Interviewer: A tryptophan lines a hydrophobic pocket on our target, a putative glutathione-dependent formaldehyde-activating enzyme from bacteria. The binder is a nanobody.

The target sequence is: MHRGSCLCGAVTFSIEAELTDPLACHCKQCRQQSGHFFAAIHAPKDAVTFACQDGLTWYRASDLAARGFCRECGSTLFWRADDGDGIAVALASLDRPTGVSLGRHVWVNGKGDYYDIADGLPQHEGFGE

The starting design is: QVQLVESGGALVQPGGSLRLSCAASGFTVSKGVVRWYRQAPGKEREWVATISGRSGYTAYEDSVKGRFTISRDDARNTVYLQMNSLKPEDTAVYYCAKVRAIPFDGPEILSWGQGTQVTVSS

Predicted complex (target, then binder):
Amino acid sequence: MHRGSCLCGAVTFSIEAELTDPLACHCKQCRQQSGHFFAAIHAPKDAVTFACQDGLTWYRASDLAARGFCRECGSTLFWRADDGDGIAVALASLDRPTGVSLGRHVWVNGKGDYYDIADGLPQHEGFGE
Amino acid sequence: QVQLVESGGALVQPGGSLRLSCAASGFTVSKGVVRWYRQAPGKEREWVATISGRSGYTAYEDSVKGRFTISRDDARNTVYLQMNSLKPEDTAVYYCAKVRAIPFDGPEILSWGQGTQVTVSS
């Protein structure tokens, strides 16, 4: 069981599944919405249970997926494809301990020019198929 | 096995209308993402319109907004493209495709239809 929330608590949830594939996404949309790379894990959509979703808002930057955030405090929380059964959850929204560490960097072709990746983890131009 | 079969392409005059059909089998159109693409002579395939999800969310490329409407009939497992106010620039082979999002940004085409020719000429 993992618990998480936005900054203000208007979006509060739990995840009853293992957290998989912890990664950092450097694509432009992720950087624009989150303020840096988007550090996330994946879980089944059905494993996420909301205690409160009053602030939950979905923004569609594309025709394929929506990005979940709190409209009250601005916290970036989710990325969800319209098809499939998975959801990406912001690692920063999870209460400690998470039990995971970042394992790779994705969409490095979209990385900002104002920082370096120096942790020695695998880097992928795209998602790393 | 996923299959997509387009029909309804024809020769029409500028200002005319057509409705294209995309009959799907091997998946349920209301549980996935279907896009229309078009390919004009000498050009790459370009995205035109999308319908996705149980709610039927729709999106359009800017040049067709207000003229084209994507829709679906869940009972027939078929997606439509209603094309109004057709222009010579709309001349292309039209394809439907089953797609999914590659996480965070990219589309992946899972299956293509065979295409149907639309020609807009006076």

How do they meet?

Designer: Every structure and binding outcome here comes from computation, not measurement. Numbering runs sequentially along each chain, without an antibody scheme. The binder's CDR3 loop places Phe104 in the pocket, beside target Trp79, while CDR1 and CDR2 face target Asp63, Asp82 and Asp83. Each variant is built on the current lead, the best design so far, and compared with it.

Interviewer: Would A101W be preferred over the starting design?

Designer: No, the start is predicted to bind far better. Ala101 in CDR3 rests against target Leu64 and Trp79. With tryptophan there is no reliable model of the complex, possibly because a space that suits a methyl group cannot take an indole ring.

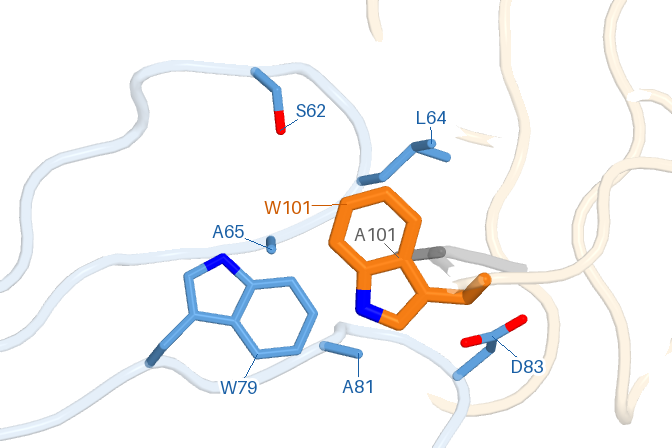
A101W is shown near target Leu64, Trp79 and Ala81, with the old side chain gray, the new one orange and target residues blue. The close-ups each come from a single predicted structure, whose polar contacts are dashed; a bond that most other predictions lack is treated as absent in the text.

Interviewer: What is the predicted effect of R100Y on binding?

Designer: Negative, strongly so. Arg100 in CDR3 only grazes target Leu64 and Asp83, and the variant cannot be placed with confidence. Those light contacts don't explain so large a drop.

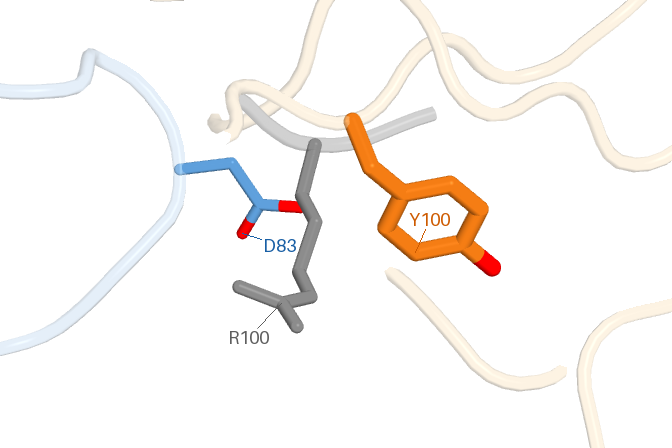
R100Y is shown beside target Asp83.

Interviewer: How does I102P stack up against the current lead?

Designer: Far behind it in the predictions. Ile102 in CDR3 brushes target Trp79, Trp107 and Phe127, and the variant's binding mode is uncertain. Proline restricts the backbone and removes an amide hydrogen, so it may distort the loop leading into the pocket.

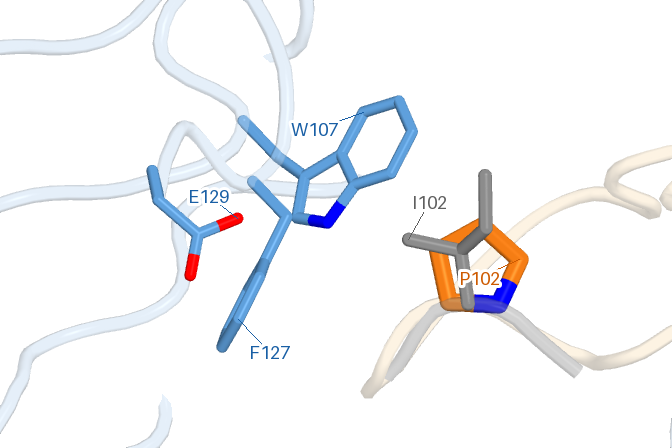
I102P is shown with target Trp107, Phe127 and Glu129.

Interviewer: Would A59S be preferred for engaging the target?

Designer: No, the current lead is expected to bind better. Ala59 in CDR2 makes only marginal contact with target Asp63. Serine could in principle donate a hydrogen bond to an aspartate, but no dependable pose emerges, and the cause of the loss is unclear.

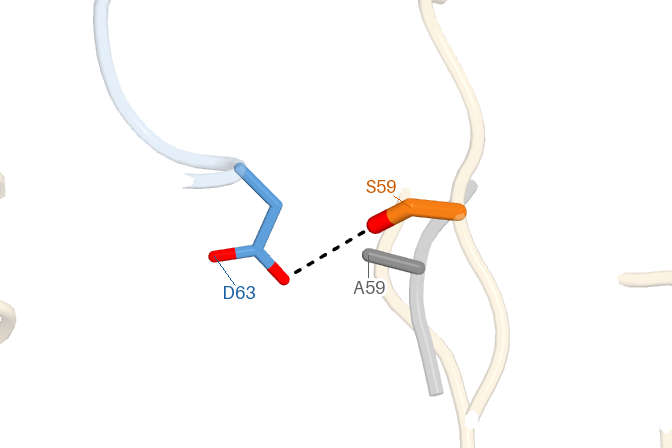
A59S is shown next to target Asp63.

Interviewer: What do R35P and F104L together do to predicted binding?

Designer: Negative, by a wide margin. Arg35 in CDR1 forms a salt bridge with target Asp63, and Phe104 nestles among target residues including Leu23, Phe38, Trp79 and Phe127. The variant has no trustworthy pose. Proline removes a charge and leucine an aromatic ring, but this pair cannot tell us how the blame divides.

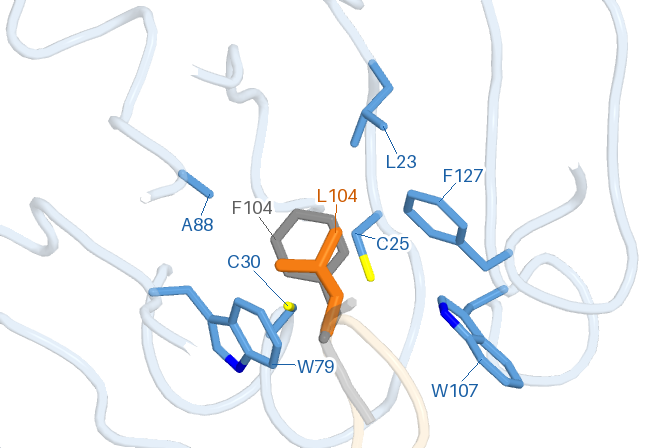
F104L is shown among target Leu23, Cys25, Trp79, Trp107 and Phe127.

Interviewer: How does F104Y compare with the current lead?

Designer: It is predicted to fall behind. Phenylalanine fits against the pocket's hydrophobic lining, whereas the tyrosine variant's placement is uncertain. The only addition is a hydroxyl, which may lack room or be costly to bury. The starting design remains the lead.

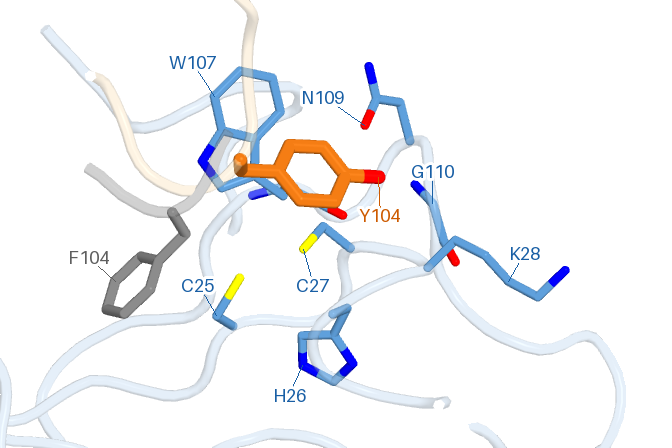
F104Y is laid onto the earlier design's pose, near target Cys25, Cys27 and Trp107.

Interviewer: Would V33S be preferred over the current lead?

Designer: Yes, it is predicted to bind better. Val33 in CDR1 simply leans on target Asp83, while serine hydrogen bonds to it through both backbone and side chain. A small hydroxyl-bearing residue plausibly suits that acidic neighbor better than a hydrocarbon branch does.

Elsewhere, binder Arg54 gains a salt bridge with target Asp85, Ser55 a hydrogen bond to target Asp82, and Val99 contact with target Leu64, while Phe104 loses touch with target His42. V33S is carried forward.

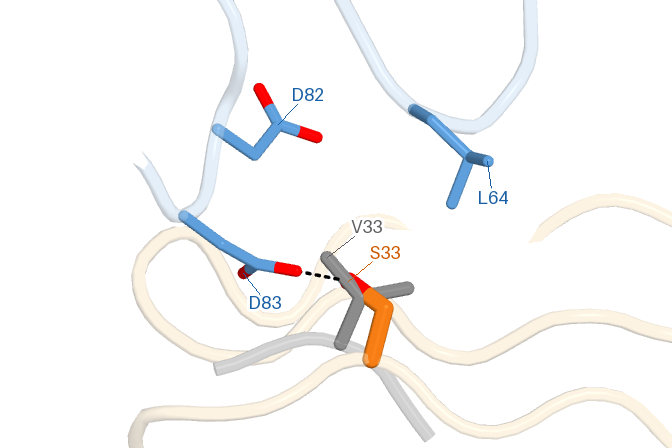
V33S is shown with target Leu64, Asp82 and Asp83.

Interviewer: What is the effect of S33N with P103I?

Designer: Negative, and the predicted drop is large. Asn33 keeps a hydrogen bond to target Asp83 and presses against it and Leu64, but the backbone bond is gone. In CDR3, Ile103 retains proline's contacts with target Trp79 and Phe127 and its backbone hydrogen bond to Trp107.

Despite some new contacts elsewhere, binder Ser55 loses its bond to target Asp82, and Phe104 trades target Trp79 and Ala88 for Cys27. Both the polar patch and the pocket appear disturbed, and either mutation could be responsible.

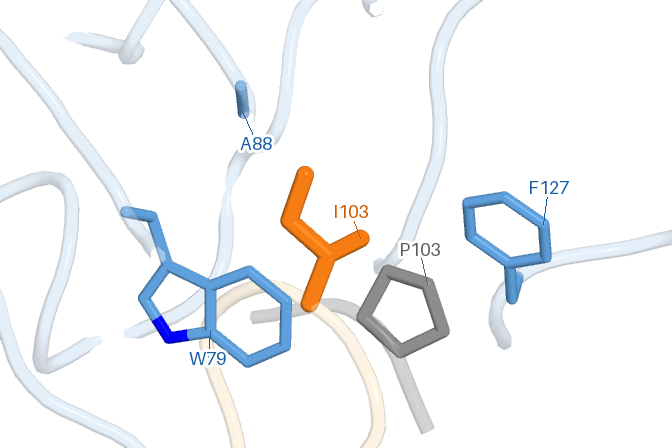
P103I is shown with target Trp79, Ala88 and Phe127.

Interviewer: How does R35Q stack up?

Designer: Far behind the current lead in computed binding. Arginine's salt bridge with target Asp63 gives way to a glutamine that scarcely reaches Asp63 or Leu64. A few contacts appear elsewhere, but binder Pro103 loses its hold on target Trp107 and Phe127, and Phe104 loses target Leu23. I infer that the long, charged side chain helps position the whole binder.

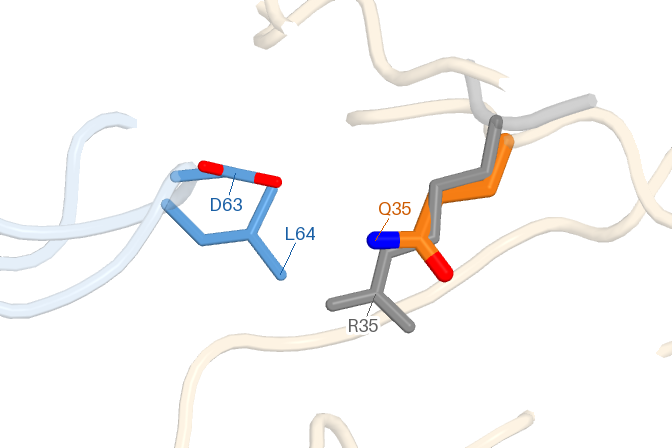
R35Q is shown beside target Asp63 and Leu64.

Interviewer: Would a variant with Y57F and P103A be preferred?

Designer: No, the current lead is modelled as the better binder. Phe57 in CDR2 lies against target Arg60 and Asp63 just as tyrosine does, and Ala103 keeps proline's contacts. Binder Phe104, however, loses target Phe127. The missing hydroxyl or a more flexible CDR3 could matter, but the two aren't separated here.

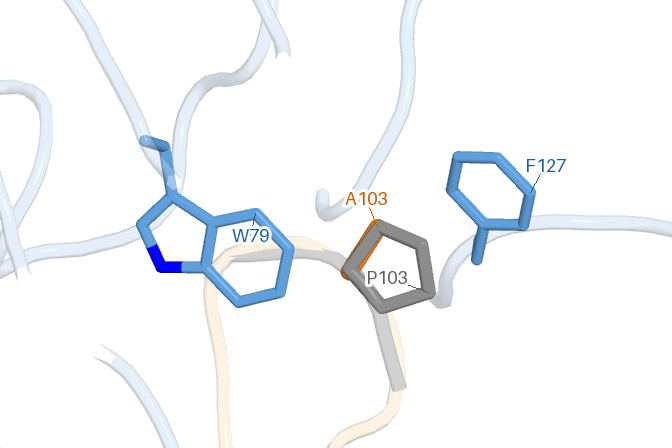
P103A is shown with target Trp79 and Phe127.

Interviewer: And the predicted effect of G32R with R54K?

Designer: Negative. Gly32 in CDR1 hardly meets target Asp83, and arginine there only skims Asp83 and Gly84. In CDR2, Lys54 gives up arginine's packing against target Asp83 and its salt bridge with Asp85, leaving a faint touch on Asp82. Binder Ser55 also loses its bond to Asp82. Extra positive charge near an acidic loop does not guarantee useful contacts.

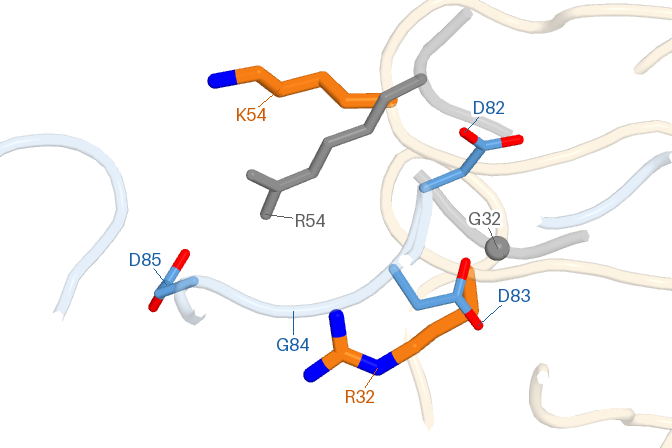
R54K and G32R are shown along target Asp82, Asp83, Gly84 and Asp85.

Interviewer: Where does K31A with R54S stand against the current lead?

Designer: Ahead of it, by prediction. Position 31 in CDR1 has little contact with target Asp83 as either lysine or alanine. Ser54 exchanges arginine's packing and salt bridge for a hydrogen bond to the backbone of target Asp82.

An exposed salt bridge often contributes little, because water competes for both charges, so a short hydrogen bond may serve better. Neither mutation can take the credit alone, and both join V33S in the lead.

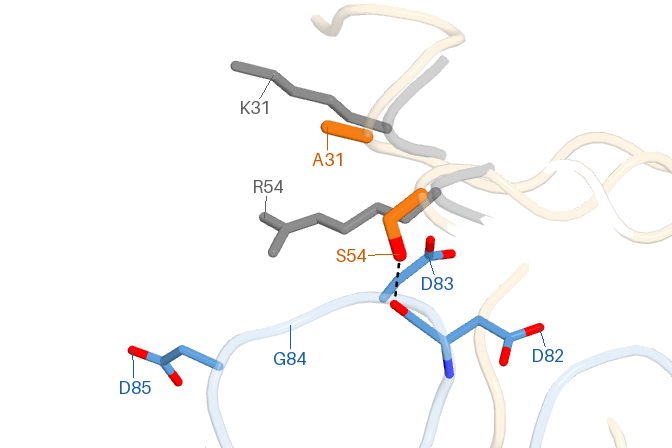
R54S and K31A are shown near target Asp82, Asp83, Gly84 and Asp85.

Interviewer: Would P103L be preferred for engaging the target?

Designer: No, the current lead is expected to bind far better. Leucine keeps the contact with target Trp79 and the backbone bond to Trp107, but both it and binder Phe104 lose target Phe127. Leucine may fit the pocket's rim less well than proline's compact ring.

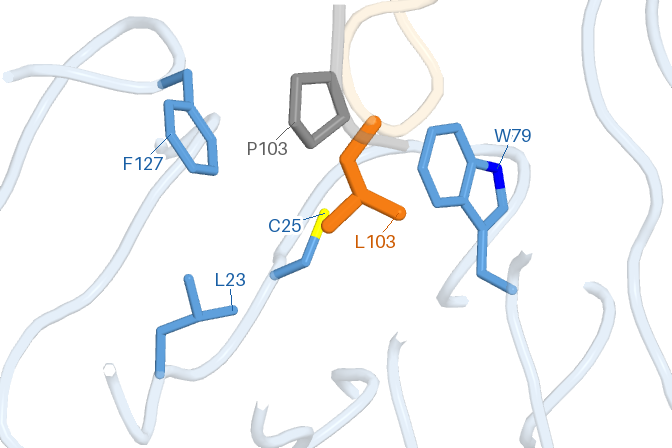
P103L is shown among target Leu23, Cys25, Trp79 and Phe127.

Interviewer: What does Y57H do to predicted binding?

Designer: Neutral. Tyrosine rests on target Arg60 and Asp63. Histidine stays against Arg60 and adds a hydrogen bond to it, but loses Asp63. The changes may offset each other, and the lead keeps Tyr57.

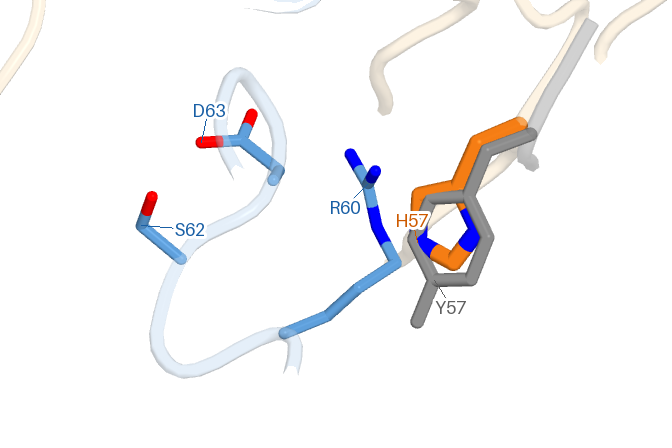
Y57H is shown with target Arg60, Ser62 and Asp63.

Interviewer: How does G53Y measure up to the current lead?

Designer: It is predicted to be far behind. Gly53 in CDR2 only just reaches target Asp83. Tyrosine makes fuller contact there, but binder Ser52 and Ser55 stop packing against target Asp82, and Ser55 loses its hydrogen bond too. The ring probably displaces the serines, or the turn may need glycine's flexibility.

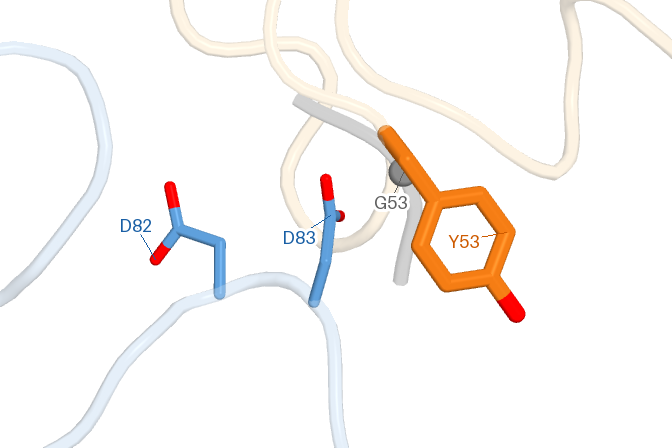
G53Y is shown beside target Asp82 and Asp83.

Interviewer: Would P103R be preferred over the current lead?

Designer: No, the two are predicted to bind about equally. Arginine preserves proline's contacts and adds a salt bridge with target Asp21, plus packing and a hydrogen bond with target His42. It also approaches the like charge of the target's Arg104, while the binder's Phe104 loses target Phe127.

The gains may cancel the costs. Since Phe104 loses the same contact with P103L, that loss alone doesn't determine the outcome. Pro103 stays.

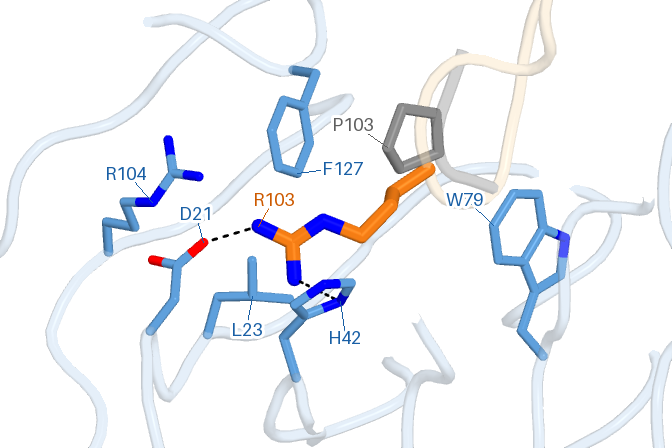
P103R is shown with target Asp21, His42, Trp79, Arg104 and Phe127.

Interviewer: What is the predicted effect of D105G?

Designer: Positive. Asp105 in CDR3 lies against target Trp107, which glycine hardly touches. Binder Phe104 also loses contact with Trp107 and a backbone hydrogen bond to target Arg67, so the contacts don't explain the gain. Perhaps glycine avoids the cost of partly burying a charge, or lets the loop relax. D105G is carried forward.

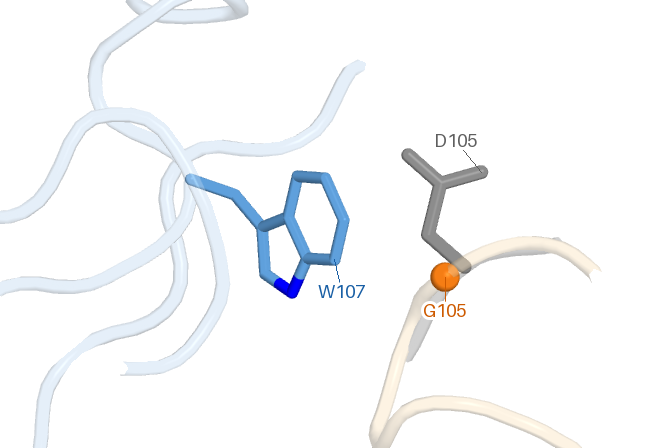
D105G is shown next to target Trp107.

Interviewer: Which design is best overall?

Designer: The one carrying K31A, V33S, R54S and D105G. It is predicted to bind far better than the start, and its interface is modelled with confidence.

Its sequence is: QVQLVESGGALVQPGGSLRLSCAASGFTVSAGSVRWYRQAPGKEREWVATISGSSGYTAYEDSVKGRFTISRDDARNTVYLQMNSLKPEDTAVYYCAKVRAIPFGGPEILSWGQGTQVTVSS

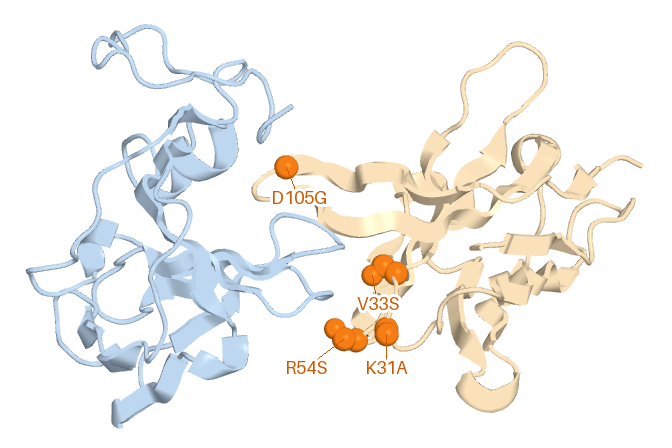
The whole final complex is shown with the target pale blue, the binder pale orange and the side chains that differ from the start as orange spheres.

Interviewer: So what does this target want from a binder?

Designer: In the hydrophobic pocket, the predictions favor phenylalanine at binder position 104, supported by a small Ala101 and by Pro103, whose backbone bonds to target Trp107. Arginine is tolerated at 103, and glycine is preferred to aspartate at 105.

At target Asp63, they favor a salt bridge from Arg35, accompanied by a hydrogen bond from Thr50, with tyrosine or histidine at 57 against target Arg60. Along target Asp82 and Asp83, they favor small hydrogen-bonding side chains: the best design has serines at 33, 52, 54 and 55, though only the benefit at 33 is isolated.

They disfavor bulky rings at 53 and 101, a hydroxyl on the ring at 104, leucine at 103 and loss of the arginine at 35. Lightly contacting positions need care too, since serine at 59, tyrosine at 100 and proline at 102 each weaken predicted binding.